# Fitting a nanobody to the helices and strands of prefoldin

How does a flexible antibody loop settle onto a surface that is part grease and part charge? This site on prefoldin subunit 2, from a diatom (Bacillariophyta), mixes leucines, valines and a phenylalanine with arginines and a glutamate, spread over helices, strands and loops. A binder has to bury nonpolar surface without stranding polar groups away from water.

Target, possibly one domain of the protein: MSTDGRPLDENAVLVKYKELTAECSNLVNKITELEQDRNEHKLVEETLKPLDPNRRAFRLVGGVLVERTVGEVLPSVASNRSNLDEVIKNLEARLETKQKETAAWKAKYNIKTAEEAEAMRKQQMMAQQQSN

Starting nanobody: QVQLVETGGGSVQAGDSLTLSCAASERGGPLINMGWYRQVPGKEREPVAALNIRSGRTNYADSVEGRFTISRDNAKNTMYLRMSSLKPEDTAVYYCAAKYLGLLGIILDYWGQGTQVTVSS

Modelled complex:
Amino acid sequence: MSTDGRPLDENAVLVKYKELTAECSNLVNKITELEQDRNEHKLVEETLKPLDPNRRAFRLVGGVLVERTVGEVLPSVASNRSNLDEVIKNLEARLETKQKETAAWKAKYNIKTAEEAEAMRKQQMMAQQQSN
Amino acid sequence: QVQLVETGGGSVQAGDSLTLSCAASERGGPLINMGWYRQVPGKEREPVAALNIRSGRTNYADSVEGRFTISRDNAKNTMYLRMSSLKPEDTAVYYCAAKYLGLLGIILDYWGQGTQVTVSS
């Protein structure tokens, strides 16, 4: 912790950066999981939609076959898919906001990733060799 | 998409034997149950034989018990109905049916187009 009139706390800056990037990663992971769920619901919805509403559509619940109809099952599947769409859209908006916040923090404090630092080091080394 | 195709129907004399085959065009997911049904014109389709895939348990209609045998060749994805000691009363269109486990625990019945069996006295 610096006290000499220009407080610079490199640990606090880096800790917040790591928190921001972790939050982005967590959002990406959650969105990915929900998209898989949503895609499964969408496939079932598309399979059931053209079928006669009175056609039998059994549900496997706790190892027991429960007889239903397409007309009973389809609305539930469609509603769950719609809810997943809405949750995903909200998470994508949060991710975009968090990504902008992370980029702003990185730029404000000139934070470099290991890959960026390595690329800069290689570039400086190449420039030194060419000047002799 | 699963398609079931029956073959092996035809005309025979009372007392003869006949074997029906049901081939699935592709796998529709885990198979749960397969069976044979038959229908006489003007009457409802009735169950003849069923096979539970996991347990191997078979069930037969009283009218065919001891004369018909359902079996399956997993390698060929094909089900069979061996019909012996055929009677004129067995004359009907025979359909195969299968239940597959789909996504979200939803199960649909699939049916073949049917094959005619005619038994003359």
């Amino acid at each position: 912790m610096s006290t000499d009139g220009r407080p610079l706390d490199e640990n606090a800056v880096l800790v917040k950066y790591k928190e921001l990037t972790a939050e982005c990663s967590n959002l990406v992971n959650k969105i990915t999981e929900l998209e898989q769920d949503r895609n499964e619901h969408k496939l079932v919805e598309e399979t059931l939609k053209p079928l006669d509403p009175n056609r039998r559509a059994f549900r496997l619940v706790g190892g027991v076959l429960v007889e239903r109809t397409v007309g009973e099952v389809l609305p539930s599947v469609a509603s769950n898919r719609s809810n997943l769409d809405e949750v995903i859209k909200n998470l994508e908006a949060r991710l975009e906001t968090k990504q902008k916040e992370t980029a702003a923090w990185k730029a404000k404090y000139n934070i470099k990733t290991a890959e960026e630092a390595e690329a800069m080091r290689k570039q400086q080394m190449m420039a030194q060799q060419q000047s002799n | 998409q699963v398609q079931l195709v029956e073959t092996g129907g035809g005309s025979v004399q009372a007392g003869d034997s006949l074997t029906l085959s049901c081939a699935a065009s592709e796998r529709g997911g885990p198979l749960i149950n397969m069976g044979w049904y038959r229908q006489v014109p003007g009457k409802e389709r009735e169950p003849v034989a069923a096979l539970n895939i996991r347990s191997g348990r078979t069930n037969y209609a009283d009218s065919v018990e001891g004369r018909f045998t359902i079996s399956r060749d997993n390698a060929k994805n094909t089900m069979y109905l061996r019909m012996s000691s055929l009677k004129p009363e067995d004359t009907a269109v025979y359909y195969c049916a299968a239940k597959y486990l789909g996504l979200l625990g939803i199960i649909l019945d699939y049916w073949g187009q049917g094959t005619q069996v005619t038994v003359s006295s």

Residues are numbered sequentially along each chain, without an antibody numbering scheme. Every structure and binding effect here is computed, and however believable, none has been measured. Each variant is built on the best design so far and compared with it.

## CDR3 and the target's nonpolar surface

Q: What does L101S, in the binder's CDR3 loop, do to the starting design?

A: It comes out ahead in the prediction and becomes the best design so far. The model cannot place the starting nanobody reliably, but it can place this one. Ser101 itself has no lasting contact with the target, so the contacts do not explain the gain.

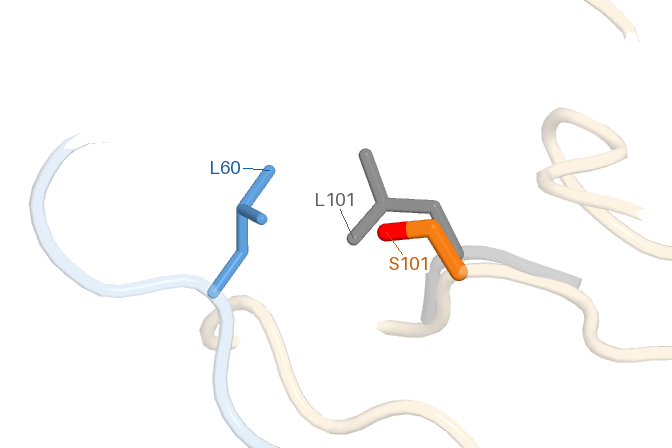
L101S near target Leu60, with the old side chain in gray, the new one in orange and target residues in blue. Only one of the repeated predictions is pictured each time, with dashes for its possible hydrogen bonds; some don't hold up in repeat predictions, and the text doesn't count them.

Q: How does L103V fare, two residues along?

A: The calculation disfavors it. Binder Leu103 lies against target Leu43 and Val44, and with valine there the pose becomes uncertain. Valine branches right beside the backbone, which may restrict the shape of the loop. Leucine stays.

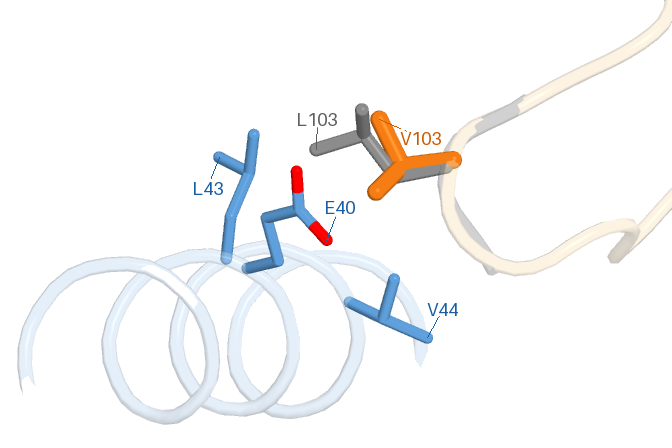
L103V beside target Glu40, Leu43 and Val44.

Q: What about an aromatic ring, with I106F?

A: It comes out far behind in the prediction. Binder Ile106 rests on Val73 in a target helix, while the phenylalanine variant has no dependable placement. Both side chains are nonpolar, so the likely trouble is the size and rigidity of the ring.

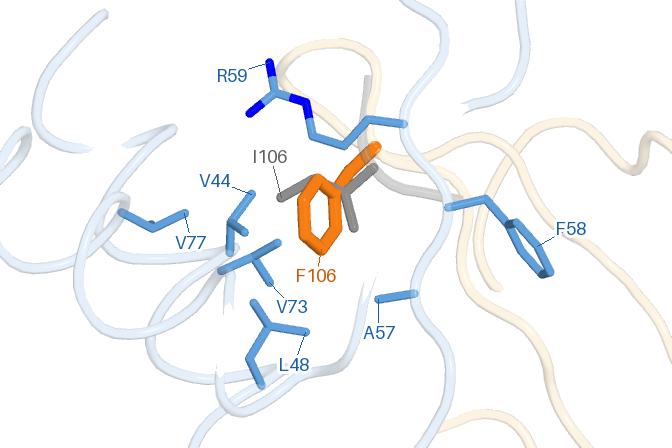
I106F among target Val44, Leu48, Phe58, Arg59 and Val73.

Q: What happens when N33F in CDR1 joins L104V, I107A and L108I in CDR3?

A: The set is predicted to be harmful and is dropped. Binder Asn33 has no steady partner, but Leu104 meets target His41, Val44 and Val77, and Leu108 meets target Leu48 and Ala57. Binder Ile107 lies on target Phe58 and forms a backbone hydrogen bond with it. The variant lacks a trustworthy pose, and no single mutation can be blamed.

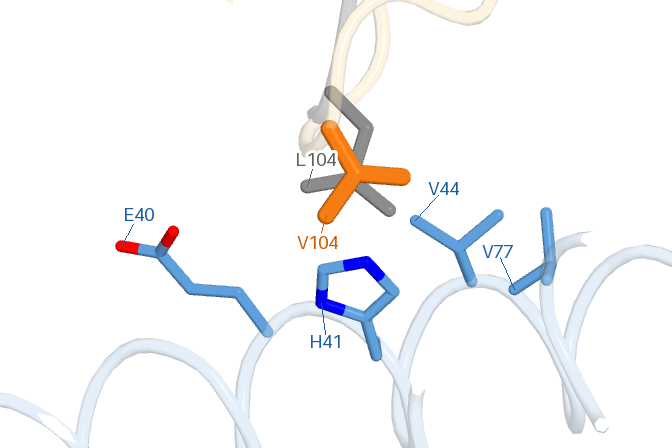
L104V with target Glu40, His41, Val44 and Val77.

## Where the loop meets the helices

Q: What does L104Y do on its own?

A: The nanobody is much less likely to bind, by the model. The fit of binder Leu104 against target His41, Val44 and Val77 gives way to an unresolved pose. A broad, flat tyrosine may not suit this stretch of helical surface.

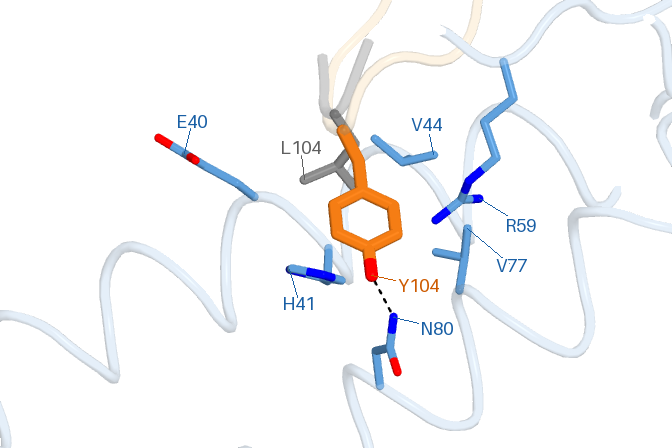
L104Y with nearby target residues, including His41, Val44 and Val77.

Q: And L104W together with D109N and Y110G?

A: The calculation strongly disfavors the trio. Binder Asp109 normally makes a salt bridge with target Arg56, a backbone hydrogen bond to Arg55 and a contact with Phe58, while binder Tyr110 just grazes Arg55. The variant removes that negative charge and puts a bulky ring in place of Leu104. Either could account for the model's failure to settle on a complex.

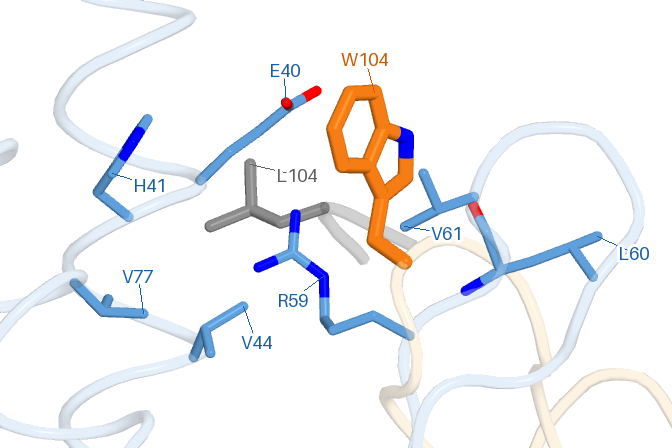
L104W, with the variant laid onto the earlier design's pose, near target His41, Val44 and Val77.

Q: How does I106Y compare with the best design so far?

A: It falls far behind in the prediction. As with phenylalanine, no reliable pose replaces the one in which binder Ile106 touches target Val73. A ring does poorly with or without a hydroxyl, which suggests that space is limited.

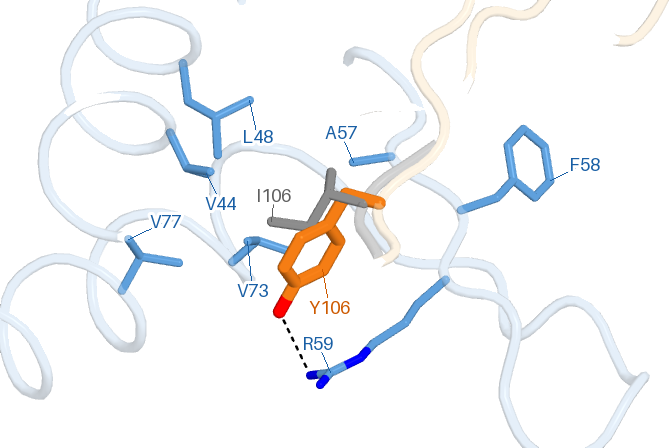
I106Y among target Val44, Leu48, Phe58, Arg59 and Val73.

Q: What does the smaller, more polar ring of L104H do?

A: It is predicted to be very harmful. Leucine gives target His41, Val44 and Val77 a nonpolar partner, whereas the histidine variant cannot be placed with confidence. Alongside the tyrosine result, this suggests that binder position 104 suits an aliphatic side chain better than a polar ring.

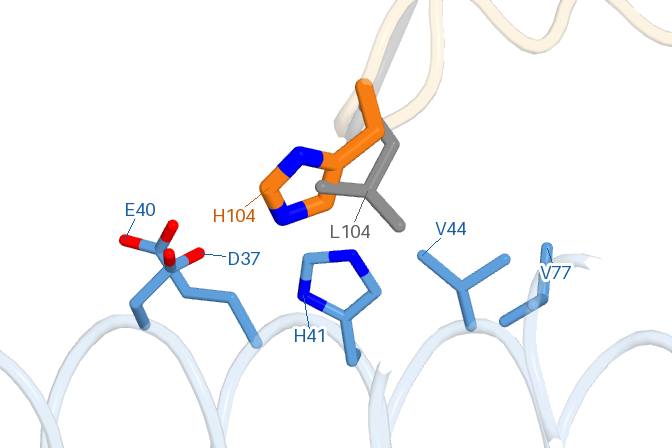
L104H beside target Asp37, Glu40, His41, Val44 and Val77.

## The strand edge and its neighbors

Q: What comes of trimming one carbon with I107V?

A: The calculation favors it, and Val107 is carried forward. Binder residue 107 keeps its backbone hydrogen bond and side-chain contact with target Phe58, and now reaches target Leu65. Elsewhere, binder Gly105 gains a backbone hydrogen bond with target Leu60 and binder Leu108 meets target Leu51, though binder Leu104 leaves target Val77. Valine suits extended backbones, and its smaller size may let the loop pair more closely with the target strand.

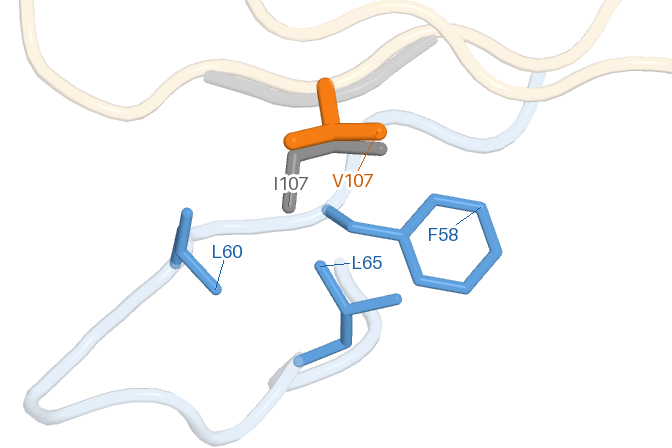
I107V with target Phe58, Leu60 and Leu65.

Q: How do L104Q, G105L and I106F perform together?

A: This variant is far less likely to bind, by the model, and its pose is unclear. It alters the binder residues that meet target His41 and Val44, bond to the backbone of Leu60 and rest on Val73. I106F was already very costly alone, so little can be concluded about the other two.

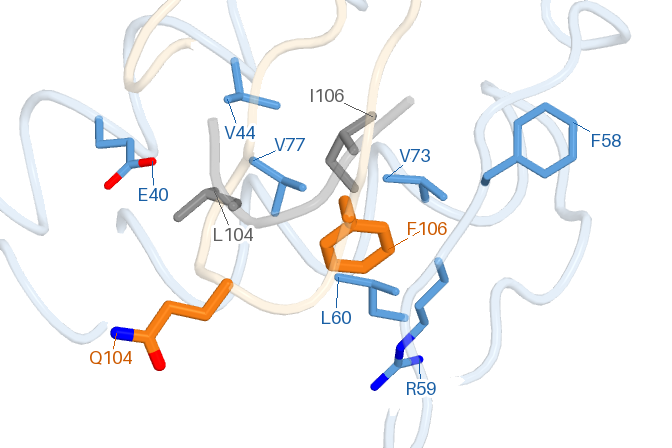
I106F and L104Q near target Glu40, Val44, Phe58, Arg59 and Val73.

Q: What about S101A, L103N, V107M and Y110S as a group?

A: They come out far behind in the prediction, with no convincing placement. Beforehand, binder Ser101 brushes target Leu60, Leu103 lies along target Glu40, Leu43 and Val44, and Tyr110 leans on target Arg55. A long methionine may fit target Phe58 and Leu65 less neatly than binder Val107 does, but the four effects cannot be separated.

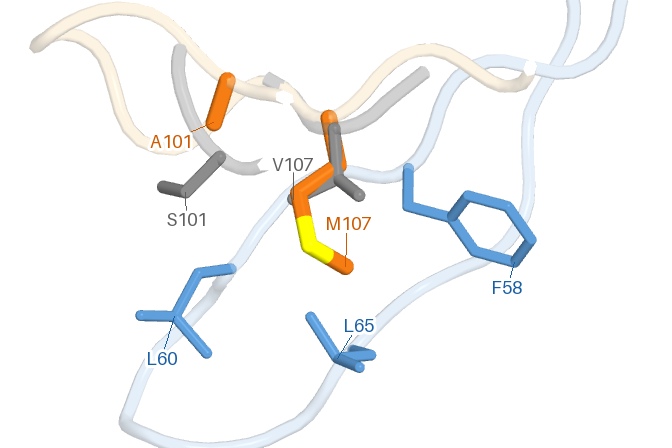
V107M and S101A by target Phe58, Leu60 and Leu65.

Q: What happens when L103G removes a side chain altogether?

A: It is predicted to be harmless, with no clear gain, so leucine stays. Contacts with target Glu40, Leu43 and Val44 shrink to a faint touch on Val44. They seem dispensable, which hints that valine's earlier cost at binder position 103 came from its shape.

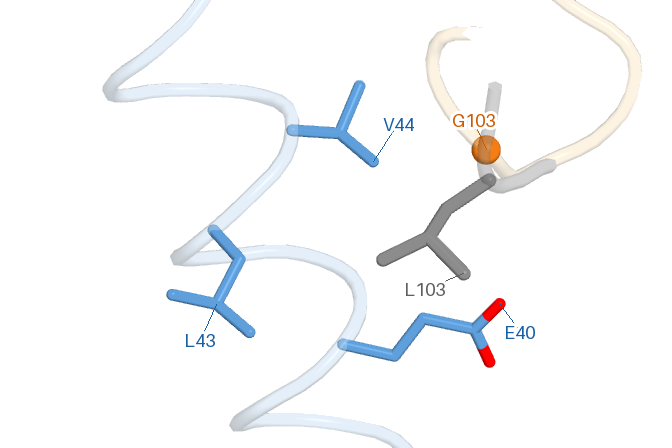
L103G beside target Glu40, Leu43 and Val44.

Q: Where do V107T, D109Y and Y110L leave the design?

A: Heavily disfavored by the calculation, and without a clear pose. Threonine brings a hydroxyl to the spot where binder Val107 meets nonpolar target Phe58 and Leu65. Tyrosine cannot replace the salt bridge from binder Asp109 to target Arg56, and binder Tyr110 no longer offers its ring to target Arg55. Any of these could contribute.

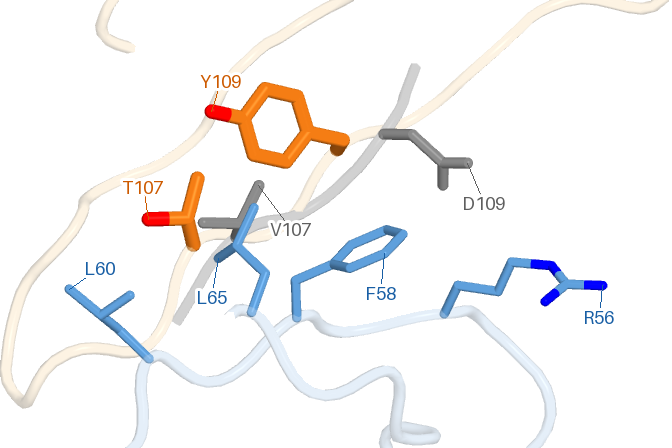
V107T and D109Y with target Arg56, Phe58, Leu60 and Leu65.

## Across both faces of the site

Q: What does L104V do without companions?

A: It comes out about level in the prediction and is not kept. Binder Val104 holds on to target His41 and Val44 and adds Glu40. Binder Ile106 gains contacts with target Val44 and Leu48, and Ile32 in CDR1 reaches target Leu65. Extra contacts evidently need not mean a better design, but position 104 does accept a smaller aliphatic residue here.

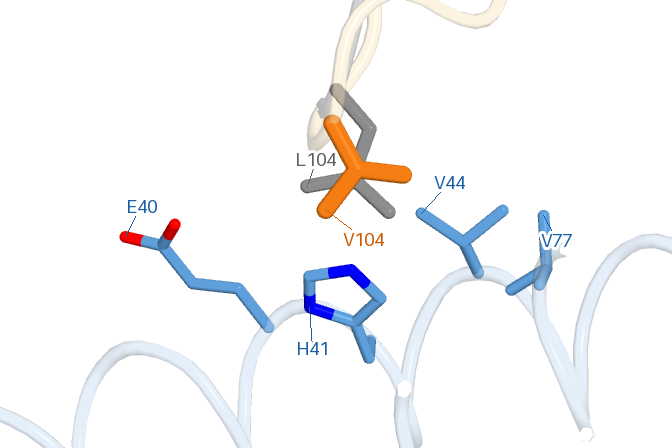
L104V against target Glu40, His41, Val44 and Val77.

Q: What is the effect of combining K99M, L103G and I106V?

A: The nanobody is more likely to bind, by the model, and all three are kept. Binder Lys99 lies on target Phe58 and Leu65, with its positive charge close to target Arg56. Methionine keeps the Phe58 contact without that charge, and binder Asp109 gains a salt bridge with target Arg55.

Binder Val106 swaps isoleucine's firm contact with target Val73 for light ones with Val44, Leu48, Phe58, Arg59 and Val73. Gly103, neutral when tried alone, again only skims target Val44. Relief of charge repulsion is a plausible reason for the gain, though K99M is never tested by itself.

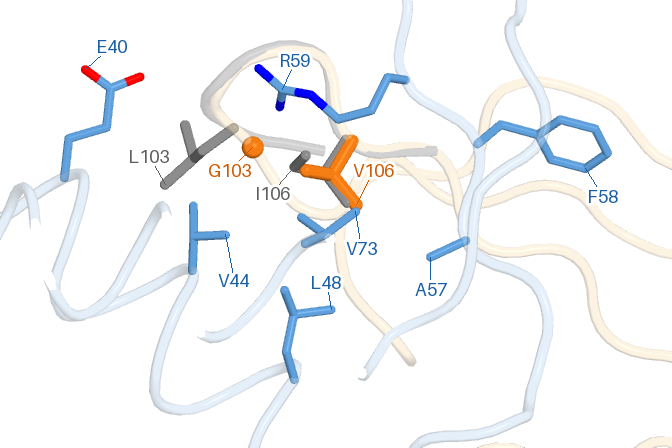
I106V and L103G with target residues including Glu40, Val44, Leu48, Phe58 and Val73.

Q: How do G103R, G105N, V106N and V107A play out?

A: The prediction puts them far behind, and the pose is no longer dependable. Arginine arrives where binder Gly103 skims target Val44, and asparagines replace Gly105, the backbone partner of target Leu60, and the nonpolar Val106. Alanine offers target Phe58 and Leu65 less surface than binder Val107. Together they probably make the loop too polar for this patch.

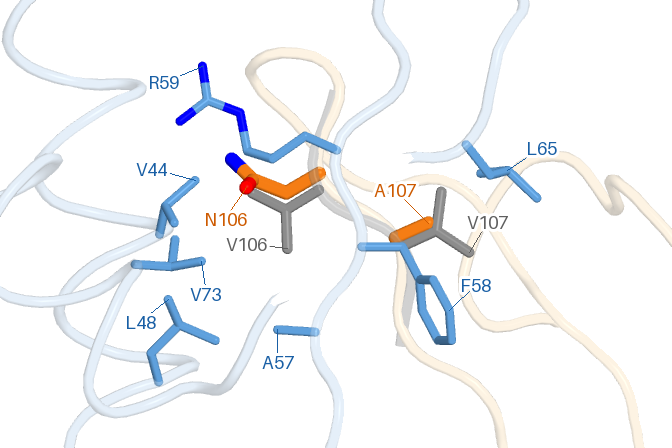
V107A and V106N among target Val44, Leu48, Phe58, Leu65 and Val73.

Q: What about I32V and N33I in CDR1, with S101D and G102I in CDR3?

A: The set is predicted to be helpful and is carried forward. Binder Gly102 only grazes target Val44, but isoleucine there nestles against Val44, Thr47 and Leu48. Binder Val106 firms up against target Val44, Leu48 and Val73, while Leu108 loses target Leu51.

Binder Val32 and Ile33 lightly touch target Leu65, and Asp101 brushes target Leu60, where their predecessors had no steady contact. The added nonpolar burial at position 102 is an appealing explanation, but the credit belongs to the group.

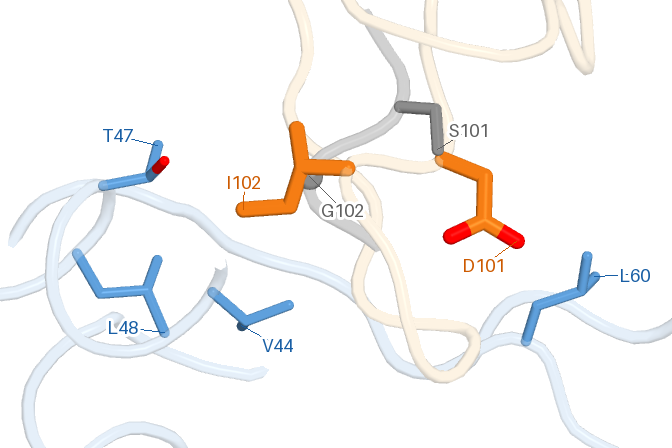
G102I and S101D with target Val44, Thr47, Leu48 and Leu60.

## What the target asks of a binder

That last variant is the best overall. It is far ahead of the start in the prediction, and its interface is modelled with confidence. It carries I32V, N33I, K99M, L101D, G102I, L103G, I106V and I107V.

Final nanobody: QVQLVETGGGSVQAGDSLTLSCAASERGGPLVIMGWYRQVPGKEREPVAALNIRSGRTNYADSVEGRFTISRDNAKNTMYLRMSSLKPEDTAVYYCAAMYDIGLGVVLDYWGQGTQVTVSS

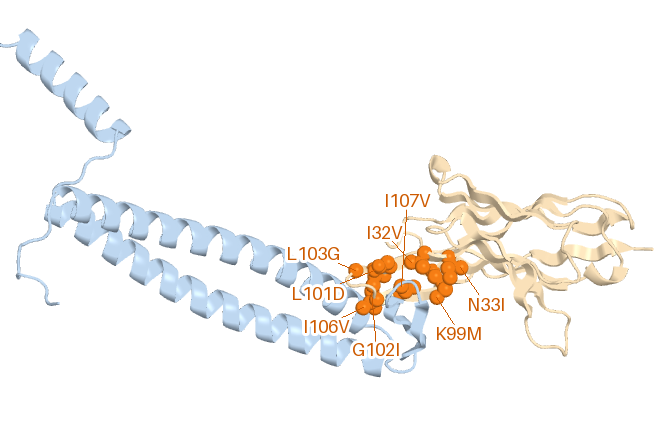
The final complex, with the target in pale blue, the binder in pale orange and side chains that differ from the start as orange spheres.

The predictions favor a CDR3 that pairs with the target strand, through backbone hydrogen bonds from binder Gly105 to target Leu60 and from binder Val107 to target Phe58. Nonpolar side chains flank this pairing, with binder Val107 and Met99 covering target Phe58 and Leu65.

Toward the helices, the model prefers aliphatic residues of modest size. Binder Ile102, Val106 and Leu108 gather around target Leu48, while leucine or valine at binder position 104 meets target His41 and Val44. Position 103 can do without a side chain, though valine there is disfavored.

For charge, the favored design keeps an acid at binder position 109 to pair with target Arg55 and Arg56, and a neutral residue at 99. The clearest thing to avoid is an aromatic ring at 104 or 106. Polar replacements at 104 through 107 and loss of Asp109 also accompany poor predictions, though mostly in combinations that leave their individual costs uncertain.